# A nanobody against an Actinomycetota nuclear transport factor 2 family protein

The target was a nuclear transport factor 2 family protein from Actinomycetota.

Target sequence: MPEPHPFRRAAESKDLELLRETLREDVVLHSPILFRGFEDRDVVAAVLTHVIAVFEDFRYLDEVVDGSTVVLRFKAMVGDRELEGIDLLELDADGKVAELTVFMRPLSAVNRFNERMIERFQASPPTAASPL

Starting nanobody, numbered sequentially along the chain: QVQLQESGGGLVQAGGSLRLSCAASGSIFNFIYVGWYRQAPGKQREFVAISLYGWKAYAGSVKGRFTISRDNAKNTVYLQMNSLEPEDTAVYYCNVAGSDGEYWGQGTQVTVSA

Predicted starting complex, target first:
Amino acid sequence: MPEPHPFRRAAESKDLELLRETLREDVVLHSPILFRGFEDRDVVAAVLTHVIAVFEDFRYLDEVVDGSTVVLRFKAMVGDRELEGIDLLELDADGKVAELTVFMRPLSAVNRFNERMIERFQASPPTAASPL
Amino acid sequence: QVQLQESGGGLVQAGGSLRLSCAASGSIFNFIYVGWYRQAPGKQREFVAISLYGWKAYAGSVKGRFTISRDNAKNTVYLQMNSLEPEDTAVYYCNVAGSDGEYWGQGTQVTVSA
Repeated sequence: MPEPHPFRRAAESKDLELLRETLREDVVLHSPILFRGFEDRDVVAAVLTHVIAVFEDFRYLDEVVDGSTVVLRFKAMVGDRELEGIDLLELDADGKVAELTVFMRPLSAVNRFNERMIERFQASPPTAASPL
Repeated sequence: QVQLQESGGGLVQAGGSLRLSCAASGSIFNFIYVGWYRQAPGKQREFVAISLYGWKAYAGSVKGRFTISRDNAKNTVYLQMNSLEPEDTAVYYCNVAGSDGEYWGQGTQVTVSA
């Protein structure tokens, strides 16, 4: 069996520096919530830091690899709600994540996740928190 | 329907400053995502700055030099650009977005001479 993609290892271990290193400098994150996503390695890493803080009991259950495409299925808790999702990774020639698309269900858990993310965004000082 | 129009671009020497404005024809109060992007000739459009629920983030290349802001009463998004470098030369676009869709401006040219 191949080793898990470094992104998976970093996310499961909550190793934020390693997670950032798996991302291409101009990575794009497509949000499961917002029509627009996020771009730039440091910006995406900061968003994922908030995501890791919101998810409880996070774990990947499956990894499917097809060429430069990696699909990671996960589960987590957000408060009393279980959430299930997929991280769809498109890799570049160096194996860095060039594009990350996140899909999640069910709607009630996604709504709880969104509420927690909004709280974190609102609590971050505009100048000190980003893109520091 | 929201229409966006950028202004404030122009020719400036390296080290100079410009303030871009993005005027909206409708209210941007309900758009939680506001941002600036840029595109240099022959390159793909790239991210510059966002504001999301008051959280602000910047591309590494502009961090510390550019500041995004918005004035909901004036339906305007701003980009203050300081310490400009020739590499900042591009057409700058503003963007507002929500859960249902997004709007883009037509762009304003910024040219930074050595």

All structures were computer models, and every effect on binding was predicted from them rather than measured.

1. The CDR3 mutations S99T and D100E were predicted to improve binding over the starting nanobody. S99 had only brushed target I33 and F35, whereas T99 rested against I33, plausibly helped by its extra methyl group. E100, like D100, stayed at the fringe of target F35. The contacts pointed to T99, though neither mutation was tested alone. Both were carried forward.

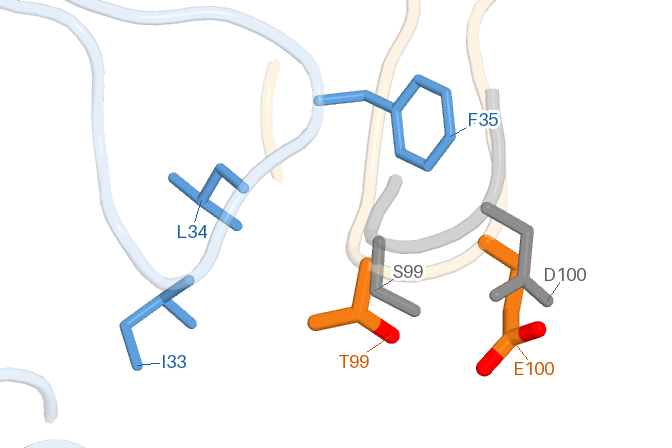
S99T and D100E beside target I33, L34 and F35, with old side chains in gray, new ones in orange and target residues in blue. In every panel, a dashed line is a polar contact in that particular model; the text follows the consensus of the predictions, so the two can differ.

2. Y33M, in CDR1, made a better predicted binder than the best design so far. The tyrosine had lain against target R36 and hydrogen-bonded to the backbone of G37. Methionine gave up that bond but reached target L34 and F38 as well as R36. A flexible, nonpolar chain probably suited this hydrophobic patch, even though binder W55 lost contact with target F38 and binder E102 no longer lay against target R36. M33 was kept.

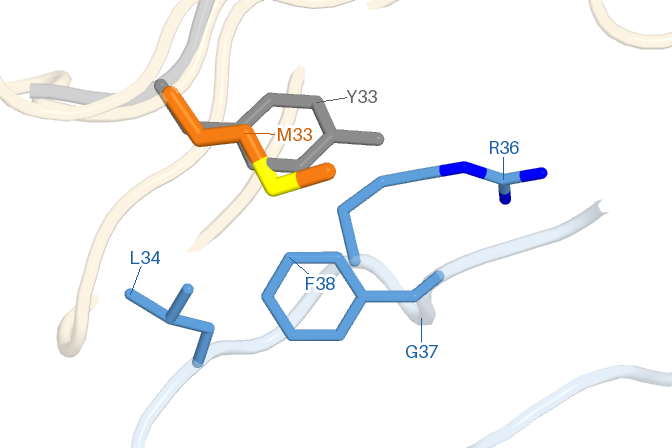
Y33M with target L34, R36, G37 and F38.

3. With M33Q, A57G and G101R, predicted binding was about the same. Q33 traded the contacts with target L34 and F38 for hydrogen bonds to the backbone of R36 and G37, perhaps an even exchange. G57 in CDR2 drew away from target V43, and R101 in CDR3, like the glycine, only grazed target F35. Binder L52 and A97 also lost their respective contacts with target L34 and R36. None of the mutations was retained.

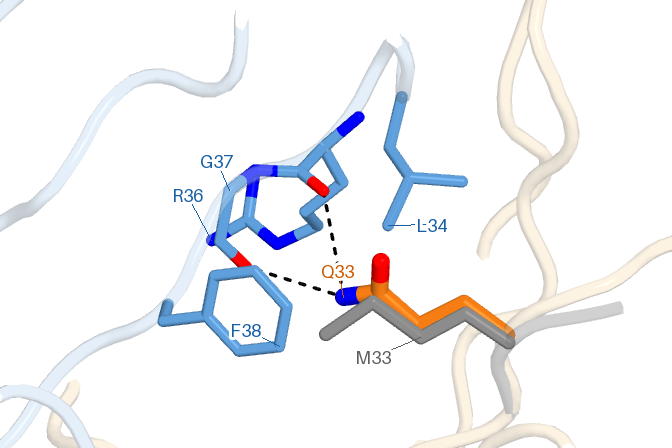
M33Q with target L34, R36, G37 and F38.

4. The CDR2 pair Y53W and A57P ranked level with the best design so far. Tryptophan met the same helical target residues as tyrosine, I118, F121 and Q122, and proline replaced alanine against target V43. The larger ring thus found no new partner. The hydrogen bond from binder Y37 to target R36 disappeared without an evident net cost. The pair was set aside.

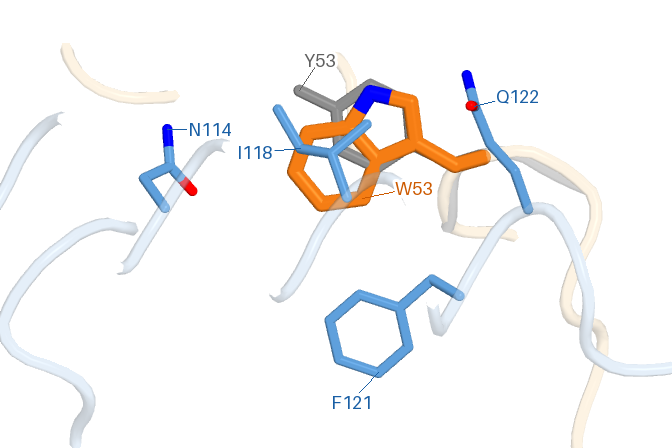
Y53W with target N114, I118, F121 and Q122.

5. Y58Q and G101S left the modelled interface about as good as before. Y58 in CDR2 had leaned on A128 in the target's tail, while Q58 merely skimmed target D40 and V43. S101 remained marginal to target F35, and binder A97 lost contact with target R36. The contact with the tail appeared dispensable, and neither mutation was kept.

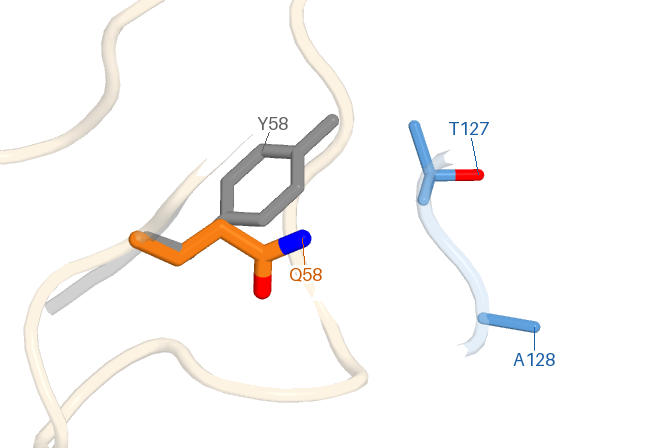
Y58Q with target T127 and A128.

6. Together, I50L, A97L and G98S were predicted to impair binding severely. L50 in CDR2 preserved the contact with target F38, but CDR3 sat differently. L97 met target L34 where alanine had met R36, and S98 lost the glycine's backbone-to-backbone hydrogen bond with target F35. Binder I32, M33 and Y37 also lost their respective contacts with target L34, F38 and R36. A disturbed fit along this target loop was a likely cause, but no single mutation could be blamed. The design was dropped.

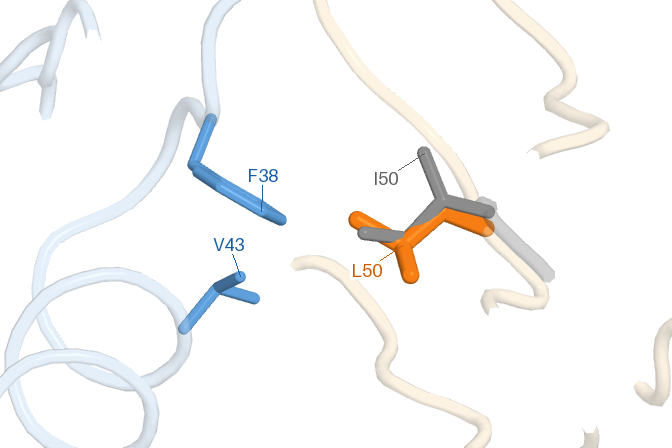
I50L with target F38 and V43.

7. Y53I with G98V gave a much poorer predicted binder. I53 still touched target I118, F121 and Q122, though without an aromatic ring. V98 lost the backbone hydrogen bond to target F35, while binder T99 parted from target I33 and binder Y37 lost its bond to target R36. Branched valine may have resisted the backbone shape that pairs with F35, although the missing ring could also have mattered. Both mutations were discarded.

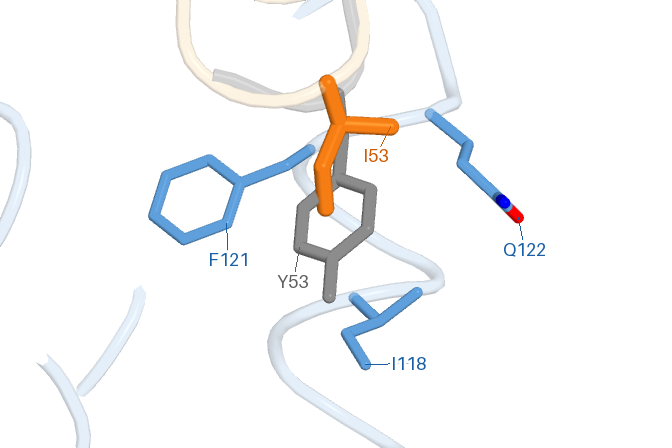
Y53I with target I118, F121 and Q122.

8. L52I, in CDR2, made little difference to predicted binding. Leucine had bridged L34 and F38 in the target loop and F121 in the helix. Isoleucine held on to the phenylalanines but not L34, suggesting that either aliphatic shape could serve against these rings. Leucine stayed.

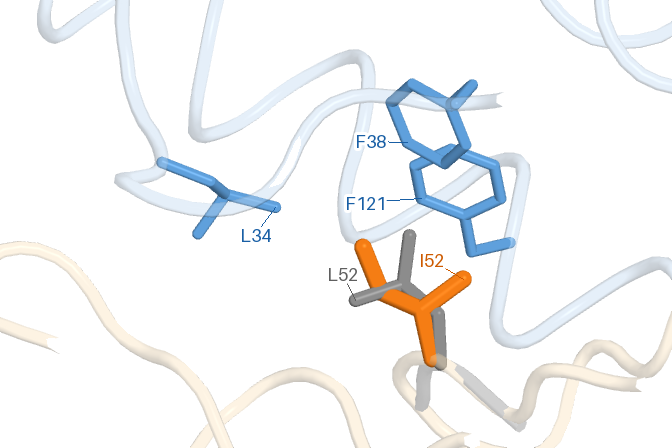
L52I with target L34, F38 and F121.

9. A design carrying G54E and G101A ranked about the same as the best design so far. G54 in CDR2 had scarcely reached target P126. E54 lay against target Q122, and both it and binder W55 formed backbone-to-backbone hydrogen bonds with target F121. A101 stayed peripheral to target F35. The contacts did not explain why these added bonds brought no gain, and the mutations were not adopted.

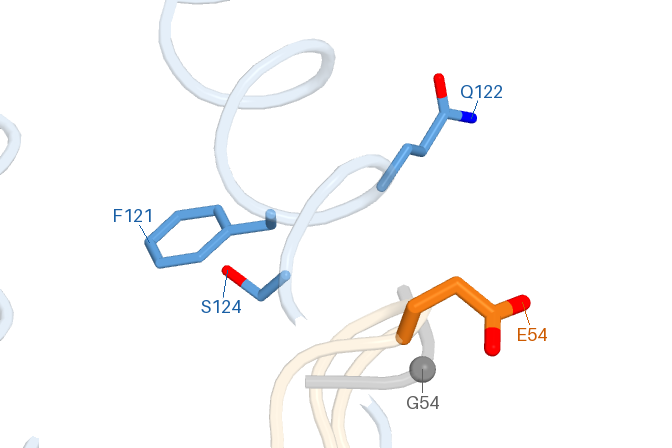
G54E with target F121, Q122 and S124.

10. On mutating E102 to arginine in CDR3 (E102R), the modelled interface deteriorated sharply. The glutamate had formed a salt bridge with target R36. Arginine lay against target F35 instead, and binder T99 lost contact with target I33. Since this mutation was made alone, it was strong evidence for the value of the glutamate, most likely because reversing the charge removed an attraction and brought a positive group near R36. E102 was retained.

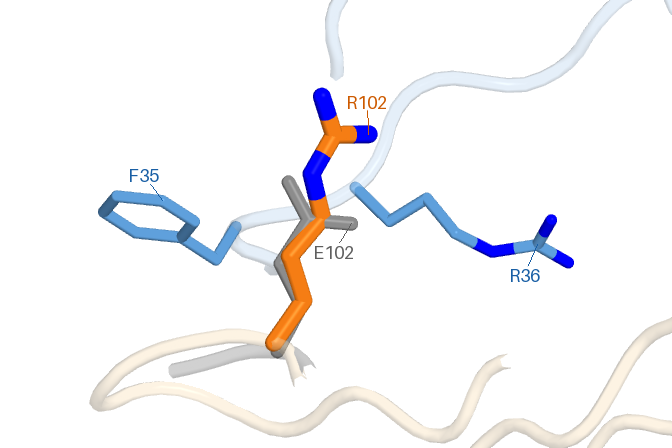
E102R with target F35 and R36.

11. A57G on its own left predicted binding essentially unchanged. Removing the methyl group reduced the contact with target V43 to a slight touch. With glycine and proline also tolerated in designs 3 and 4, this contact seemed to contribute little. Alanine remained.

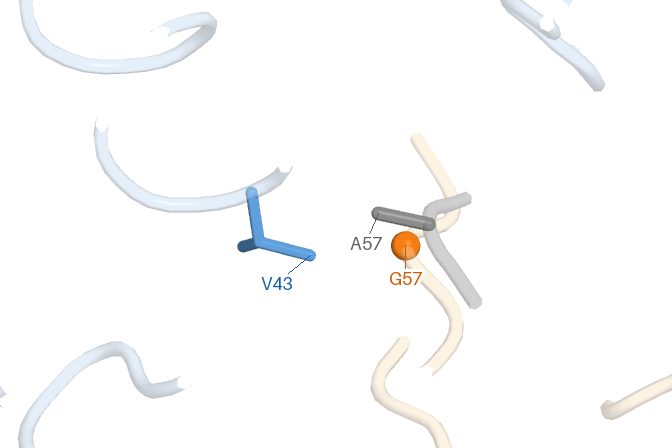
A57G with target V43.

12. Predicted binding was stronger with I32P, K56T and G98N. P32 in CDR1 made less contact with target L34 than isoleucine had, and T56 in CDR2 only brushed target P126 and T127, where lysine had rested on P126. N98 preserved the backbone hydrogen bond to target F35. The contacts did not account for the gain. Proline may have stiffened CDR1, and asparagine can adopt backbone shapes otherwise typical of glycine, but neither effect was isolated. All three mutations were carried forward into the new best design so far.

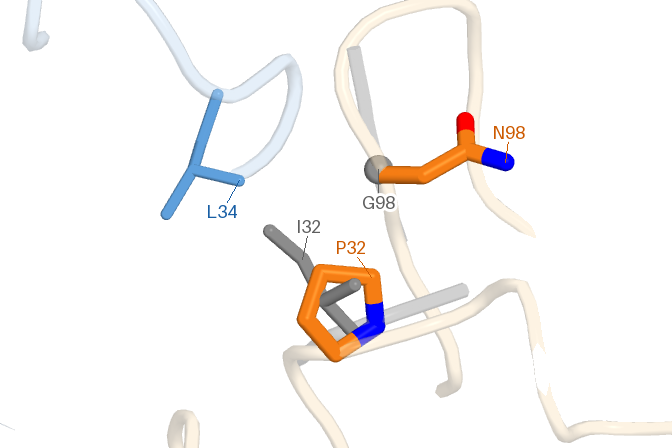
G98N and I32P with target L34.

13. T99S, E100D and G101R produced no clear change in ranking. S99 loosened the contact with target I33, D100 and R101 stayed at the edge of target F35, and binder A97 lost contact with target R36. This design reversed both mutations of design 1, so their advantage may have depended on the surrounding sequence or been offset here by R101. T99, E100 and G101 were left in place.

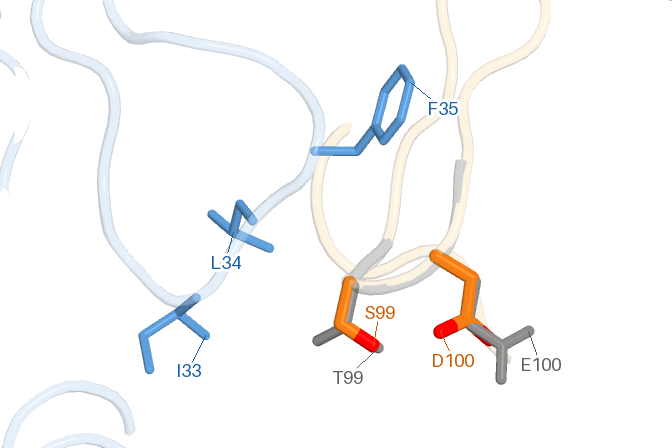
T99S and E100D with target I33, L34 and F35.

14. T56S gave an equally good predicted binder. Threonine had only grazed target P126 and T127, and serine made no consistent contact at all. Position 56 therefore seemed to need no hold on the target's tail. Threonine was kept.

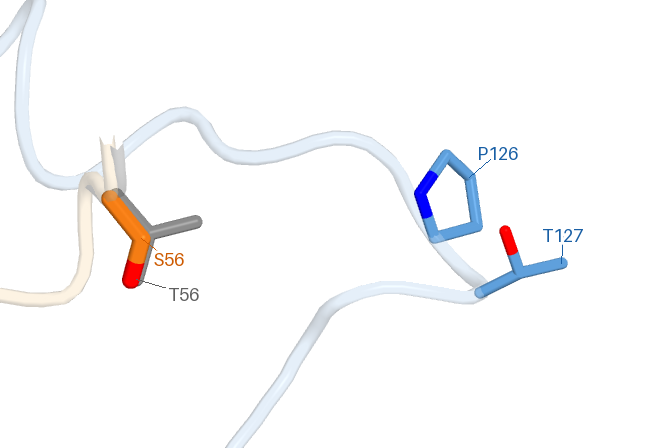
T56S with target P126 and T127.

15. The design with A97I and N98D ranked worse than the best design so far. I97 touched target F35 as well as R36, D98 maintained the backbone bond to F35, and binder M33 regained contact with target L34. These contacts did not explain the decline. Extra bulk at 97 or a charge at 98 beside the hydrophobic loop could have been responsible; in either case, preserving the backbone bond was not enough. Neither mutation was carried forward.

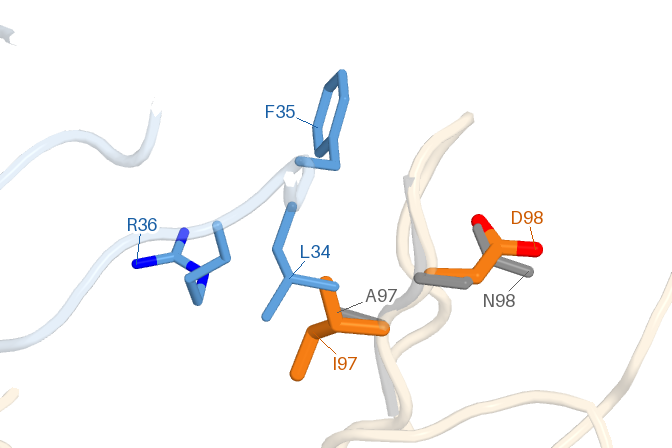
A97I and N98D with target L34, F35 and R36.

16. Predicted binding was far weaker with the CDR2 mutations I50F, Y53R and G54A. F50 reached target V43 in addition to F38, while binder A57 lost contact with V43. R53 touched target I118 and Q122 but lacked the tyrosine's contact with F121, and A54 moved against target Q122 where glycine had skimmed F121. Crowding at 50 and a charge replacing the ring at 53 were both plausible causes, and could not be separated. The mutations were rejected.

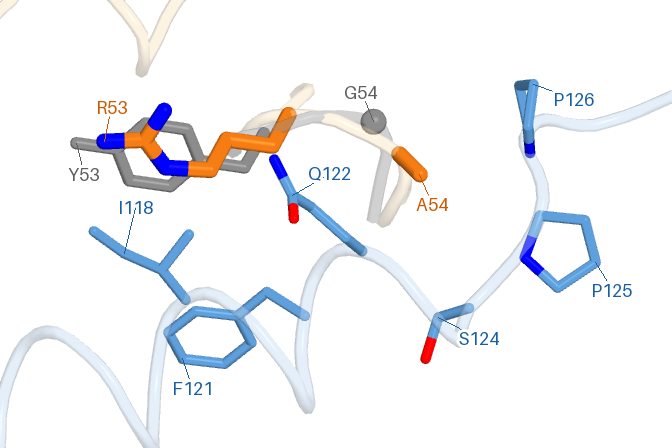
Y53R and G54A with target I118, F121, Q122, S124, P125 and P126.

The best design overall was design 12, which carried I32P, Y33M, K56T, G98N, S99T and D100E. It ranked far better than the starting nanobody, and its interface was predicted with confidence.

Final sequence: QVQLQESGGGLVQAGGSLRLSCAASGSIFNFPMVGWYRQAPGKQREFVAISLYGWTAYAGSVKGRFTISRDNAKNTVYLQMNSLEPEDTAVYYCNVANTEGEYWGQGTQVTVSA

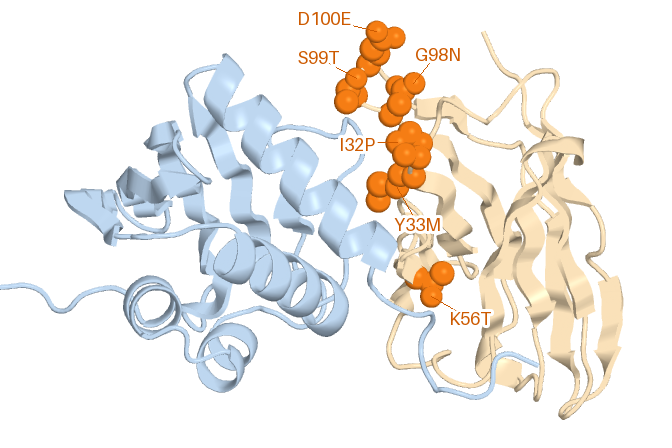
The final complex, with the target in pale blue, the binder in pale orange and the side chains that differ from the start as orange spheres.

The predictions favored a binder that gripped the target loop from I33 to F38. Target R36 called for an acidic partner at binder position 102, and was further surrounded by binder M33, Y37, A97 and W104. At binder position 33, flexible, nonpolar methionine was preferred to tyrosine, with glutamine comparable in one combined design. At 98, the better-ranked designs had glycine or asparagine, with the backbone bonded to target F35. Binder T99 added a contact with target I33, though it appeared replaceable.

The neighbouring hydrophobic surface favored aliphatic and aromatic side chains: binder I50 against target F38, leucine or isoleucine at 52 against F38 and F121, and tyrosine or tryptophan at 53 against I118 and F121. Binder W55 and F47, never varied, covered the target helix around V43, A46 and V47. Binder positions 56, 57, 58 and 101 tolerated change.

The clearest thing to avoid was a positive charge at binder position 102. The predictions also disfavored designs with larger residues at 97, serine, valine or aspartate at 98, a nonaromatic residue at 53, or leucine or phenylalanine at 50, although each of these was tested only alongside other mutations.